Mutations in a minibinder against an HD/PDEase domain protein

The target, an HD/PDEase domain-containing protein from Candidatus Marsarchaeota group 2, has this sequence: MDIMVGKVTDFIHDSRDLMHVRRFTTVRGFQDESVAEHSYYTTLYAMVICDLEAAEGRRVDASEVLRRCLLHDLDEARVSDIPRPIKHANHEVQSTISKISAQVYEELVSPLPPIVRDEYVRLWNKDSSYEAKVQKAADLLEALAWAIEEQTMGNMRVKSLKIAENLLAEIREIGVPSATKIAEQLISEIH

The starting minibinder has 63 residues: RRSRRSEVIRAAVELLAIASKRGDDEAAAKIAEFLRSLLDSGEYDEEDRAVLRDVLREWERRQ

In silico complex, binder last:
Amino acid sequence: MDIMVGKVTDFIHDSRDLMHVRRFTTVRGFQDESVAEHSYYTTLYAMVICDLEAAEGRRVDASEVLRRCLLHDLDEARVSDIPRPIKHANHEVQSTISKISAQVYEELVSPLPPIVRDEYVRLWNKDSSYEAKVQKAADLLEALAWAIEEQTMGNMRVKSLKIAENLLAEIREIGVPSATKIAEQLISEIH
Amino acid sequence: RRSRRSEVIRAAVELLAIASKRGDDEAAAKIAEFLRSLLDSGEYDEEDRAVLRDVLREWERRQ
């Protein structure tokens, strides 16, 4: 297994680039968050959401969710966090970005043993599972937490653009009850 | 500090470089077309436009 360990070390080194990738925000903020920090908090919030869902009798595979969270933005180690104006420029640009991200991700995990690599590709790709919904809700919840802290610190642009309210609406649309409840409680703290 | 518009340009230029390095000519051409639309929009300052012109000139030279 020496060959596999050597190739795994490439993944270890490459993934550390996430701590140097800055999150793009629509407005400039006081807090400069890395993609690695975003991923940590997203995963932590997803853990809480999974536990609350289970407590309410909604079955969710927490291991699946947490692994999806950790891998979700790994391609940004190579592509960076792409600004929304580019992502939403038009359908062809959006499709091109998605293709590049997938190719980059496949290269990042390519040093891993085939069984592990194929599983990490599956976990990274979006699907309609409840676990994917929980991952997305946690991702949005992390952004909401950031926006609330920015407003509390006096960021009037975040407030005037209603970033927190827009994120709450997106979280409601996902339809994960525990995530919605957390989001509603968080936003009540600034009203 | 860089403006949000300068960050958009920088990110798009990085995407072009990635597509080019990977030999994905179709993706590169679409990103280059997007960069040209930014240059033609008139929404960017001279520093940003100079970057766009340099990048597009190099892309076109390699075609």

The site centres on a hydrophobic target surface formed by helical residues V79, I86, A89, V93, I97 and I100, with I82 and P83 from a loop. Target K99, Q103 and E107 form a polar edge, and F24 to R28 lie near the binder's N-terminus. The binder presents its first helix (including V8, A11, L15 and I18), its second helix (I31 and F34) and the loop between them (D24). All structures and binding changes here are computed, and none has been checked by experiment. Each round mutates the best design so far, called the parent sequence, and is compared with it.

Round 1. R1P/E7S/E26L is predicted to impair binding. In the parent, N-terminal R1 lies against the like-charged target R28. E7 in the first helix only grazes target F24 and P83, and E26 in the second grazes target K99. The variant cannot be placed reliably on the target, and these marginal contacts do not explain why. The starting design remains the parent.

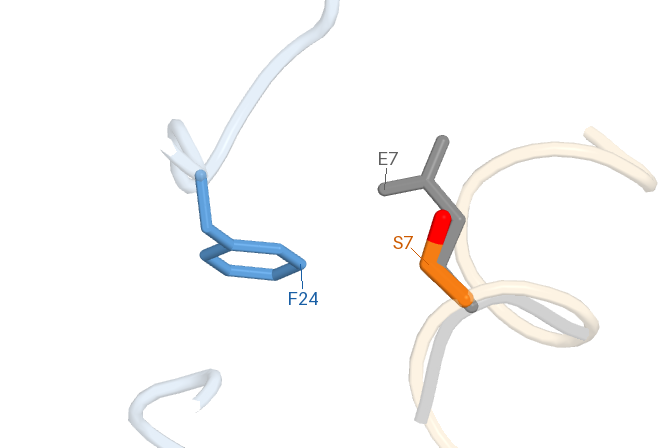
E7S near target F24, with the variant overlaid on the parent's pose; in close-ups the old side chain is gray, the new one orange and target residues blue. Each close-up shows one of several predicted models, with close polar atoms joined by dashes; the discussion ignores those that don't recur across predictions.

Round 2. L15I/E26Q/K30E is also predicted to impair binding and is dropped. Binder L15 sits against target I82, I97 and I100, whereas E26 and K30 in the second helix hardly reach the target. No dependable model of the complex emerges. Isoleucine keeps leucine's size but branches nearer the backbone, so it may fit this patch less well, although its effect is not isolated.

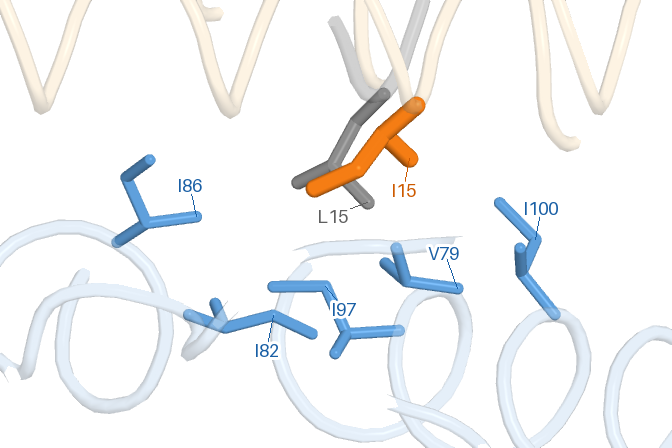
L15I with target V79, I82, I86, I97 and I100.

Round 3. R2W/V8I/L15R is predicted to impair binding, leaving the parent unchanged. Binder R2 hydrogen-bonds to target R28 through the backbone, and V8 rests on target P83, P85 and I86. The variant's position is uncertain, but arginine at 15 would put a charge among three target isoleucines, a plausible cost.

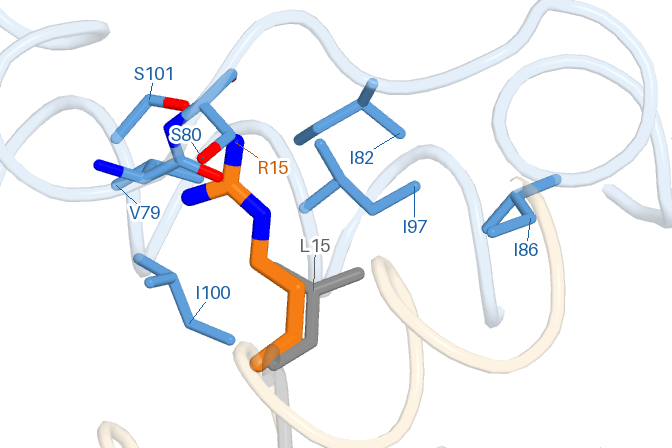
L15R overlaid on the parent's pose, with target residues including I82, I97 and I100.

Round 4. R22Q/K30V is predicted to improve binding greatly. At the end of the first helix, R22 gives up a salt bridge to target E107 and a hydrogen bond to Q103. Q22 instead bonds to the backbone of target I100 and lies against I100 and Q103. Where K30 only brushed the surface, V30 packs against target E92, V93 and T96. Binder I18, A19 and A27 also gain contact with target I100, suggesting that the shorter side chains together let both helices sit closer. This variant becomes the parent.

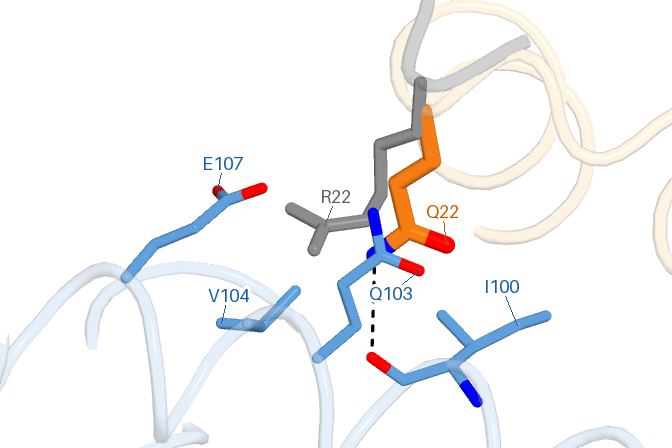
R22Q with target I100, Q103, V104 and E107.

Round 5. R4M/L15V is predicted to impair binding severely and is discarded. Early in the first helix, R4 hydrogen-bonds to target T25 and touches F24 and the like-charged R28. M4 trades these for nonpolar contact with target F24, T26 and P85. V15 falls short of the patch that leucine filled, and binder A19, Q22 and I31 lose interactions with target I100. Underfilling at 15 is the likelier cause, since the losses cluster around it.

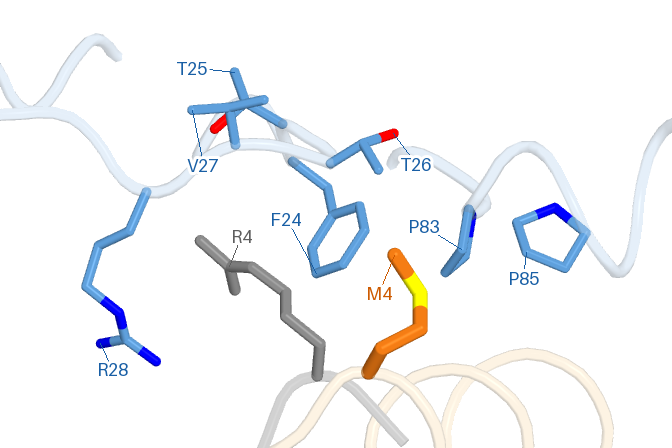
R4M with target F24 to R28, P83 and P85.

Round 6. V8S/A11M/A19G is predicted to impair binding strongly, so the parent stays. All three sites are on the first helix: V8 covers target P83, P85 and I86, A11 meets P83, and A19 meets I100. With no trustworthy placement of the variant, any cause is inferred. Serine and glycine remove nonpolar surface, while methionine may crowd a gap that suits alanine.

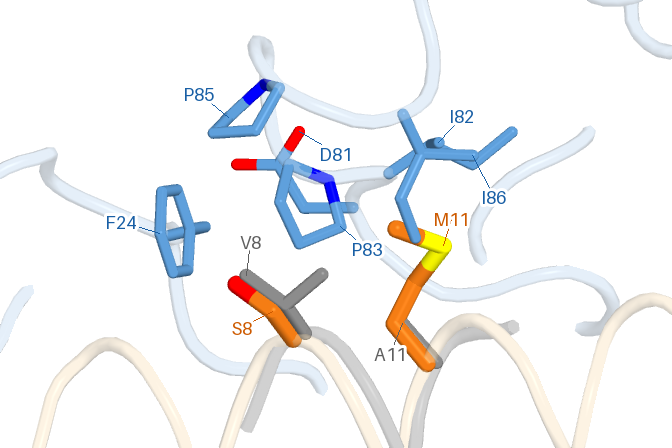
V8S and A11M overlaid on the parent's pose, with target residues including P83, P85 and I86.

Round 7. R4D/D24Y/I31Q is predicted to impair binding substantially and is set aside. The variant has no well-defined bound position. Tyrosine cannot keep the salt bridge between binder D24 and target K99, and glutamine puts a polar group where I31 covered target T96 and I100. Any attraction between D4 and target R28 appears insufficient to compensate.

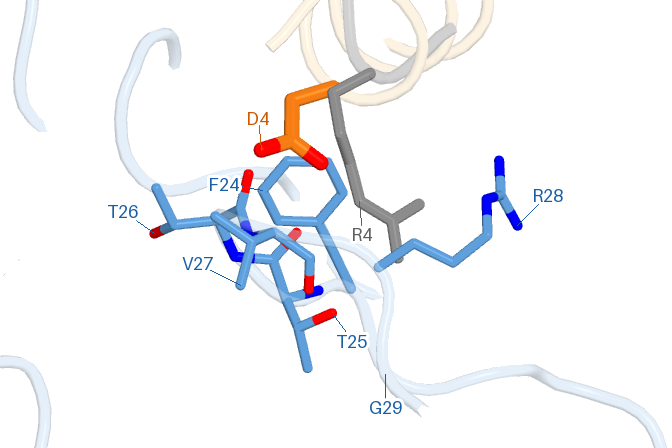
R4D overlaid on the parent's pose, with target F24 to G29.

Round 8. R4M/E14R/I18L is predicted to improve binding and becomes the parent. M4 lies against target T26 and P85, removing a positive charge from beside R28, although binder R2 loses its backbone bond to that residue. R14 exchanges the hydrogen bond of E14 to target S80 for packing along V79 and S80. L18 retains target V79 and I100 and also reaches V104. Broader nonpolar coverage may explain the gain. R4M appears in both this round and round 5, which strengthens the suspicion against L15V there.

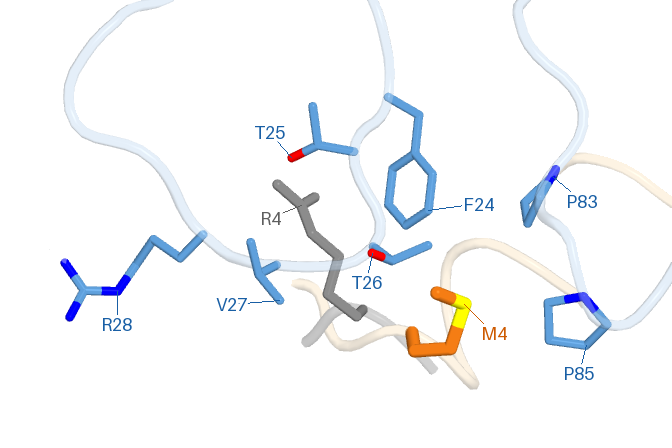
R4M with target residues including T25, T26, R28 and P85.

Round 9. L18E/A19G/V30L is predicted to impair binding sharply and is not kept. No reliable complex is obtained. Glutamate at 18 would bring a charge against target V79, I100 and V104, and glycine at 19 removes the methyl group touching I100. Leucine may also be too long for the place V30 occupies against target E92, V93 and T96.

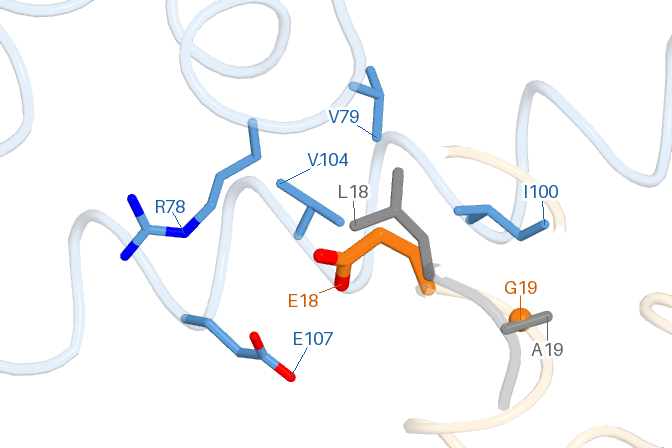
L18E and A19G with target R78, V79, I100, V104 and E107.

Round 10. R14Q/D24N/F34L is predicted to impair binding, and the parent stands. Q14 replaces the packing of R14 with hydrogen bonds to target S80 and the R78 backbone. Neutral N24 loses the salt bridge to target K99 and finds no stable partner. In the second helix, F34 spans target I86, A89 and V93, but L34 reaches only I86. The lost charge pair and smaller footprint probably outweigh the new bonds.

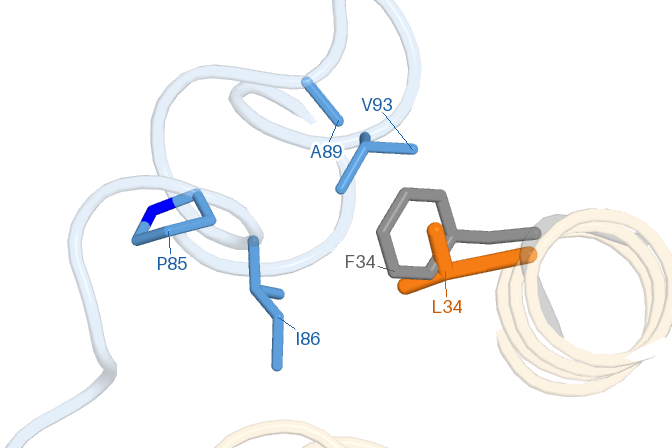
F34L with target P85, I86, A89 and V93.

Round 11. M4Q/E7S/L18S is predicted to impair binding heavily and is dropped. Q4 loses methionine's packing on target T26 and P85, S7 no longer rests on target F24, and S18 only skims V79, I100 and V104. Binder V8 also loses target P85, and Q22 loses its packing on I100. New contacts from binder R14 to target S80 and from L15 to V79 seem too little to offset this retreat along the first helix.

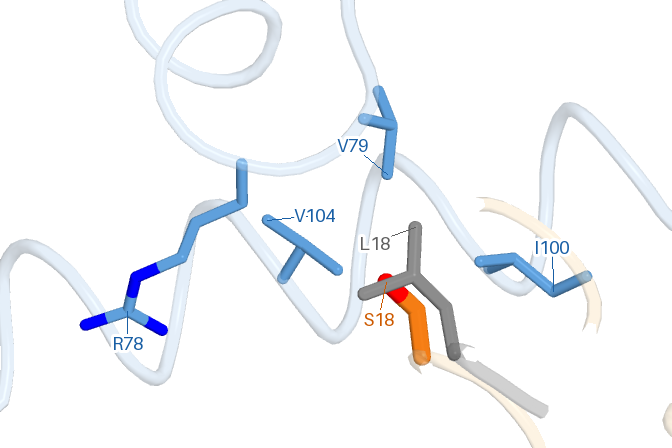
L18S with target R78, V79, I100 and V104.

Round 12. V8F/R14Q/L15F is predicted to impair binding by a wide margin, so the parent is retained. F8 keeps target P83 and I86 but loses P85. Q14 hydrogen-bonds to target S80 in place of arginine's packing, while F15 keeps all of leucine's partners and adds target V79. These contacts do not account for so large a loss, though the rigid rings may fit poorly where aliphatic side chains sat.

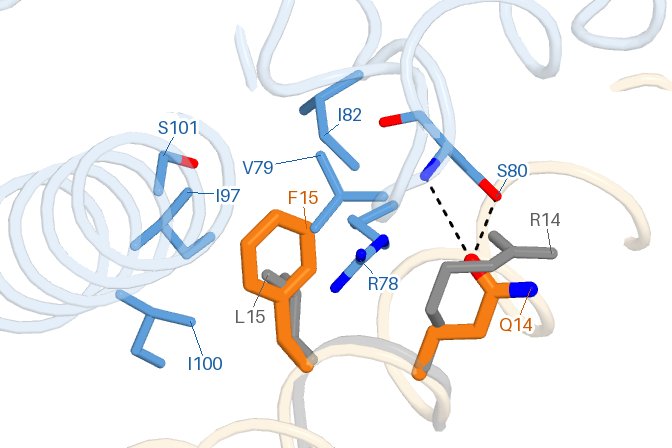
L15F and R14Q with target residues including V79, S80, I82, I97 and I100.

Round 13. L18G/V30L is predicted to impair binding severely and is discarded. The variant cannot be positioned with confidence. Glycine removes the whole side chain covering target V79, I100 and V104, and tends to destabilize helices. As in round 9, V30L accompanies a drastic change at 18, so its own effect beside target V93 and T96 remains unknown.

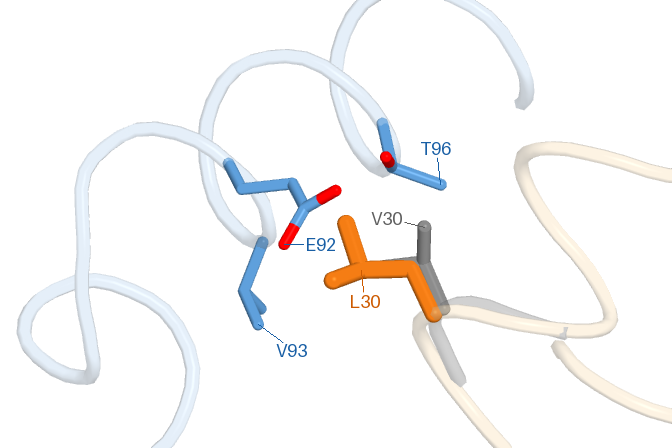
V30L overlaid on the parent's pose, with target E92, V93 and T96.

Round 14. Q22Y/I31W/F34W is predicted to impair binding greatly and is not carried forward. Y22 leaves target I100, lying instead on Q103, V104 and E107 and hydrogen-bonding to E107. W31 also leaves I100, touching target I86, V93 and I97 and bonding to T96. W34 keeps phenylalanine's partners. Binder K21 gains a salt bridge to target E107 and A27 meets T96, but L15 loses target I97 and M4 loses T26. The added bulk may lever the first helix out of its fit.

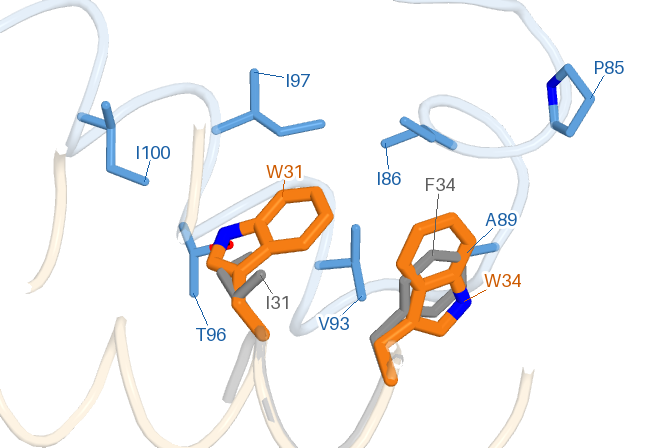
I31W and F34W with target residues including I86, A89, V93, T96 and I97.

Round 15. A12G/Q22L/F34Y is predicted to improve binding and becomes the parent. In the first helix, G12 grazes target I86 much as alanine did. L22 keeps target Q103 but gives up glutamine's interactions with I100, and Y34 preserves the ring contacts with target I86, A89 and V93. Binder V8 loses target I86, while L18 gains R78 and D24 now touches and hydrogen-bonds to Q103. The benefit may come from this resettling, since the mutated residues gain no partners themselves.

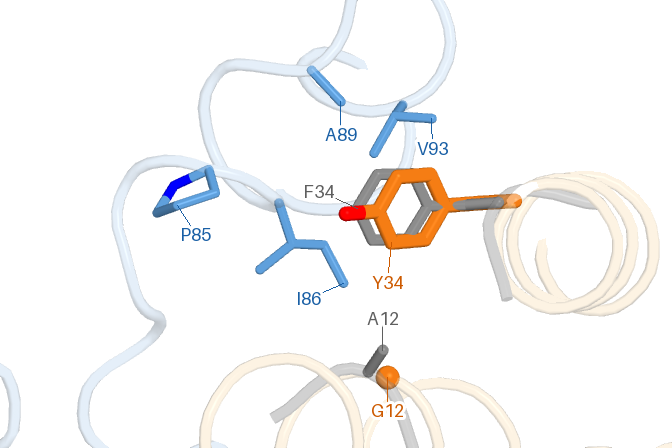
F34Y and A12G with target P85, I86, A89 and V93.

The best design overall is that of round 15, which differs from the start by R4M/A12G/E14R/I18L/R22L/K30V/F34Y. Its interface is modelled with confidence, and its predicted binding is far better than that of the starting design.

Final sequence: RRSMRSEVIRAGVRLLALASKLGDDEAAAVIAEYLRSLLDSGEYDEEDRAVLRDVLREWERRQ

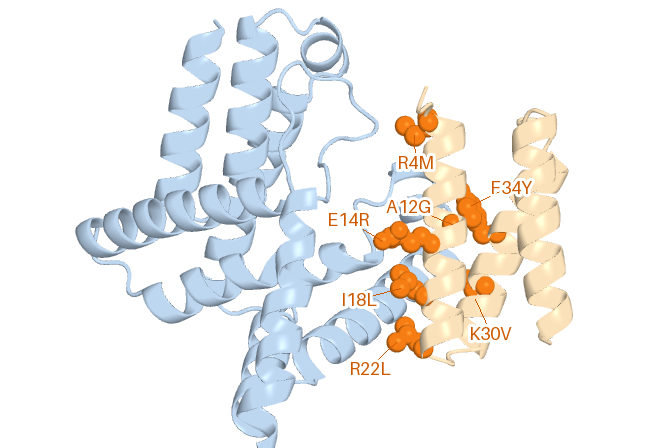
The final complex, with the target pale blue, the binder pale orange and side chains that differ from the start as orange spheres.

The predictions favor a closely fitted, mostly aliphatic binder face around target I100, although every round combines mutations and individual preferences are therefore inferred. Leucines at binder 15 and 18 carry the centre, covering target I82, I97 and I100, and V79, I100 and V104, respectively. V8, A11 and A19 supply small nonpolar contacts along the first helix. In the second, V30 and I31 suit target V93, T96 and I100, and a phenylalanine or tyrosine at 34 spans I86, A89 and V93.

At the edges, the models favor an aspartate at binder 24 paired with target K99, glutamine or leucine at 22 beside Q103, arginine at 14 along V79 and S80, and methionine at 4 near T26 and P85. They argue against charged or shortened side chains at 15 and 18, bulky aromatics at 8, 15, 22 and 31, and trading nonpolar packing for extra hydrogen bonds.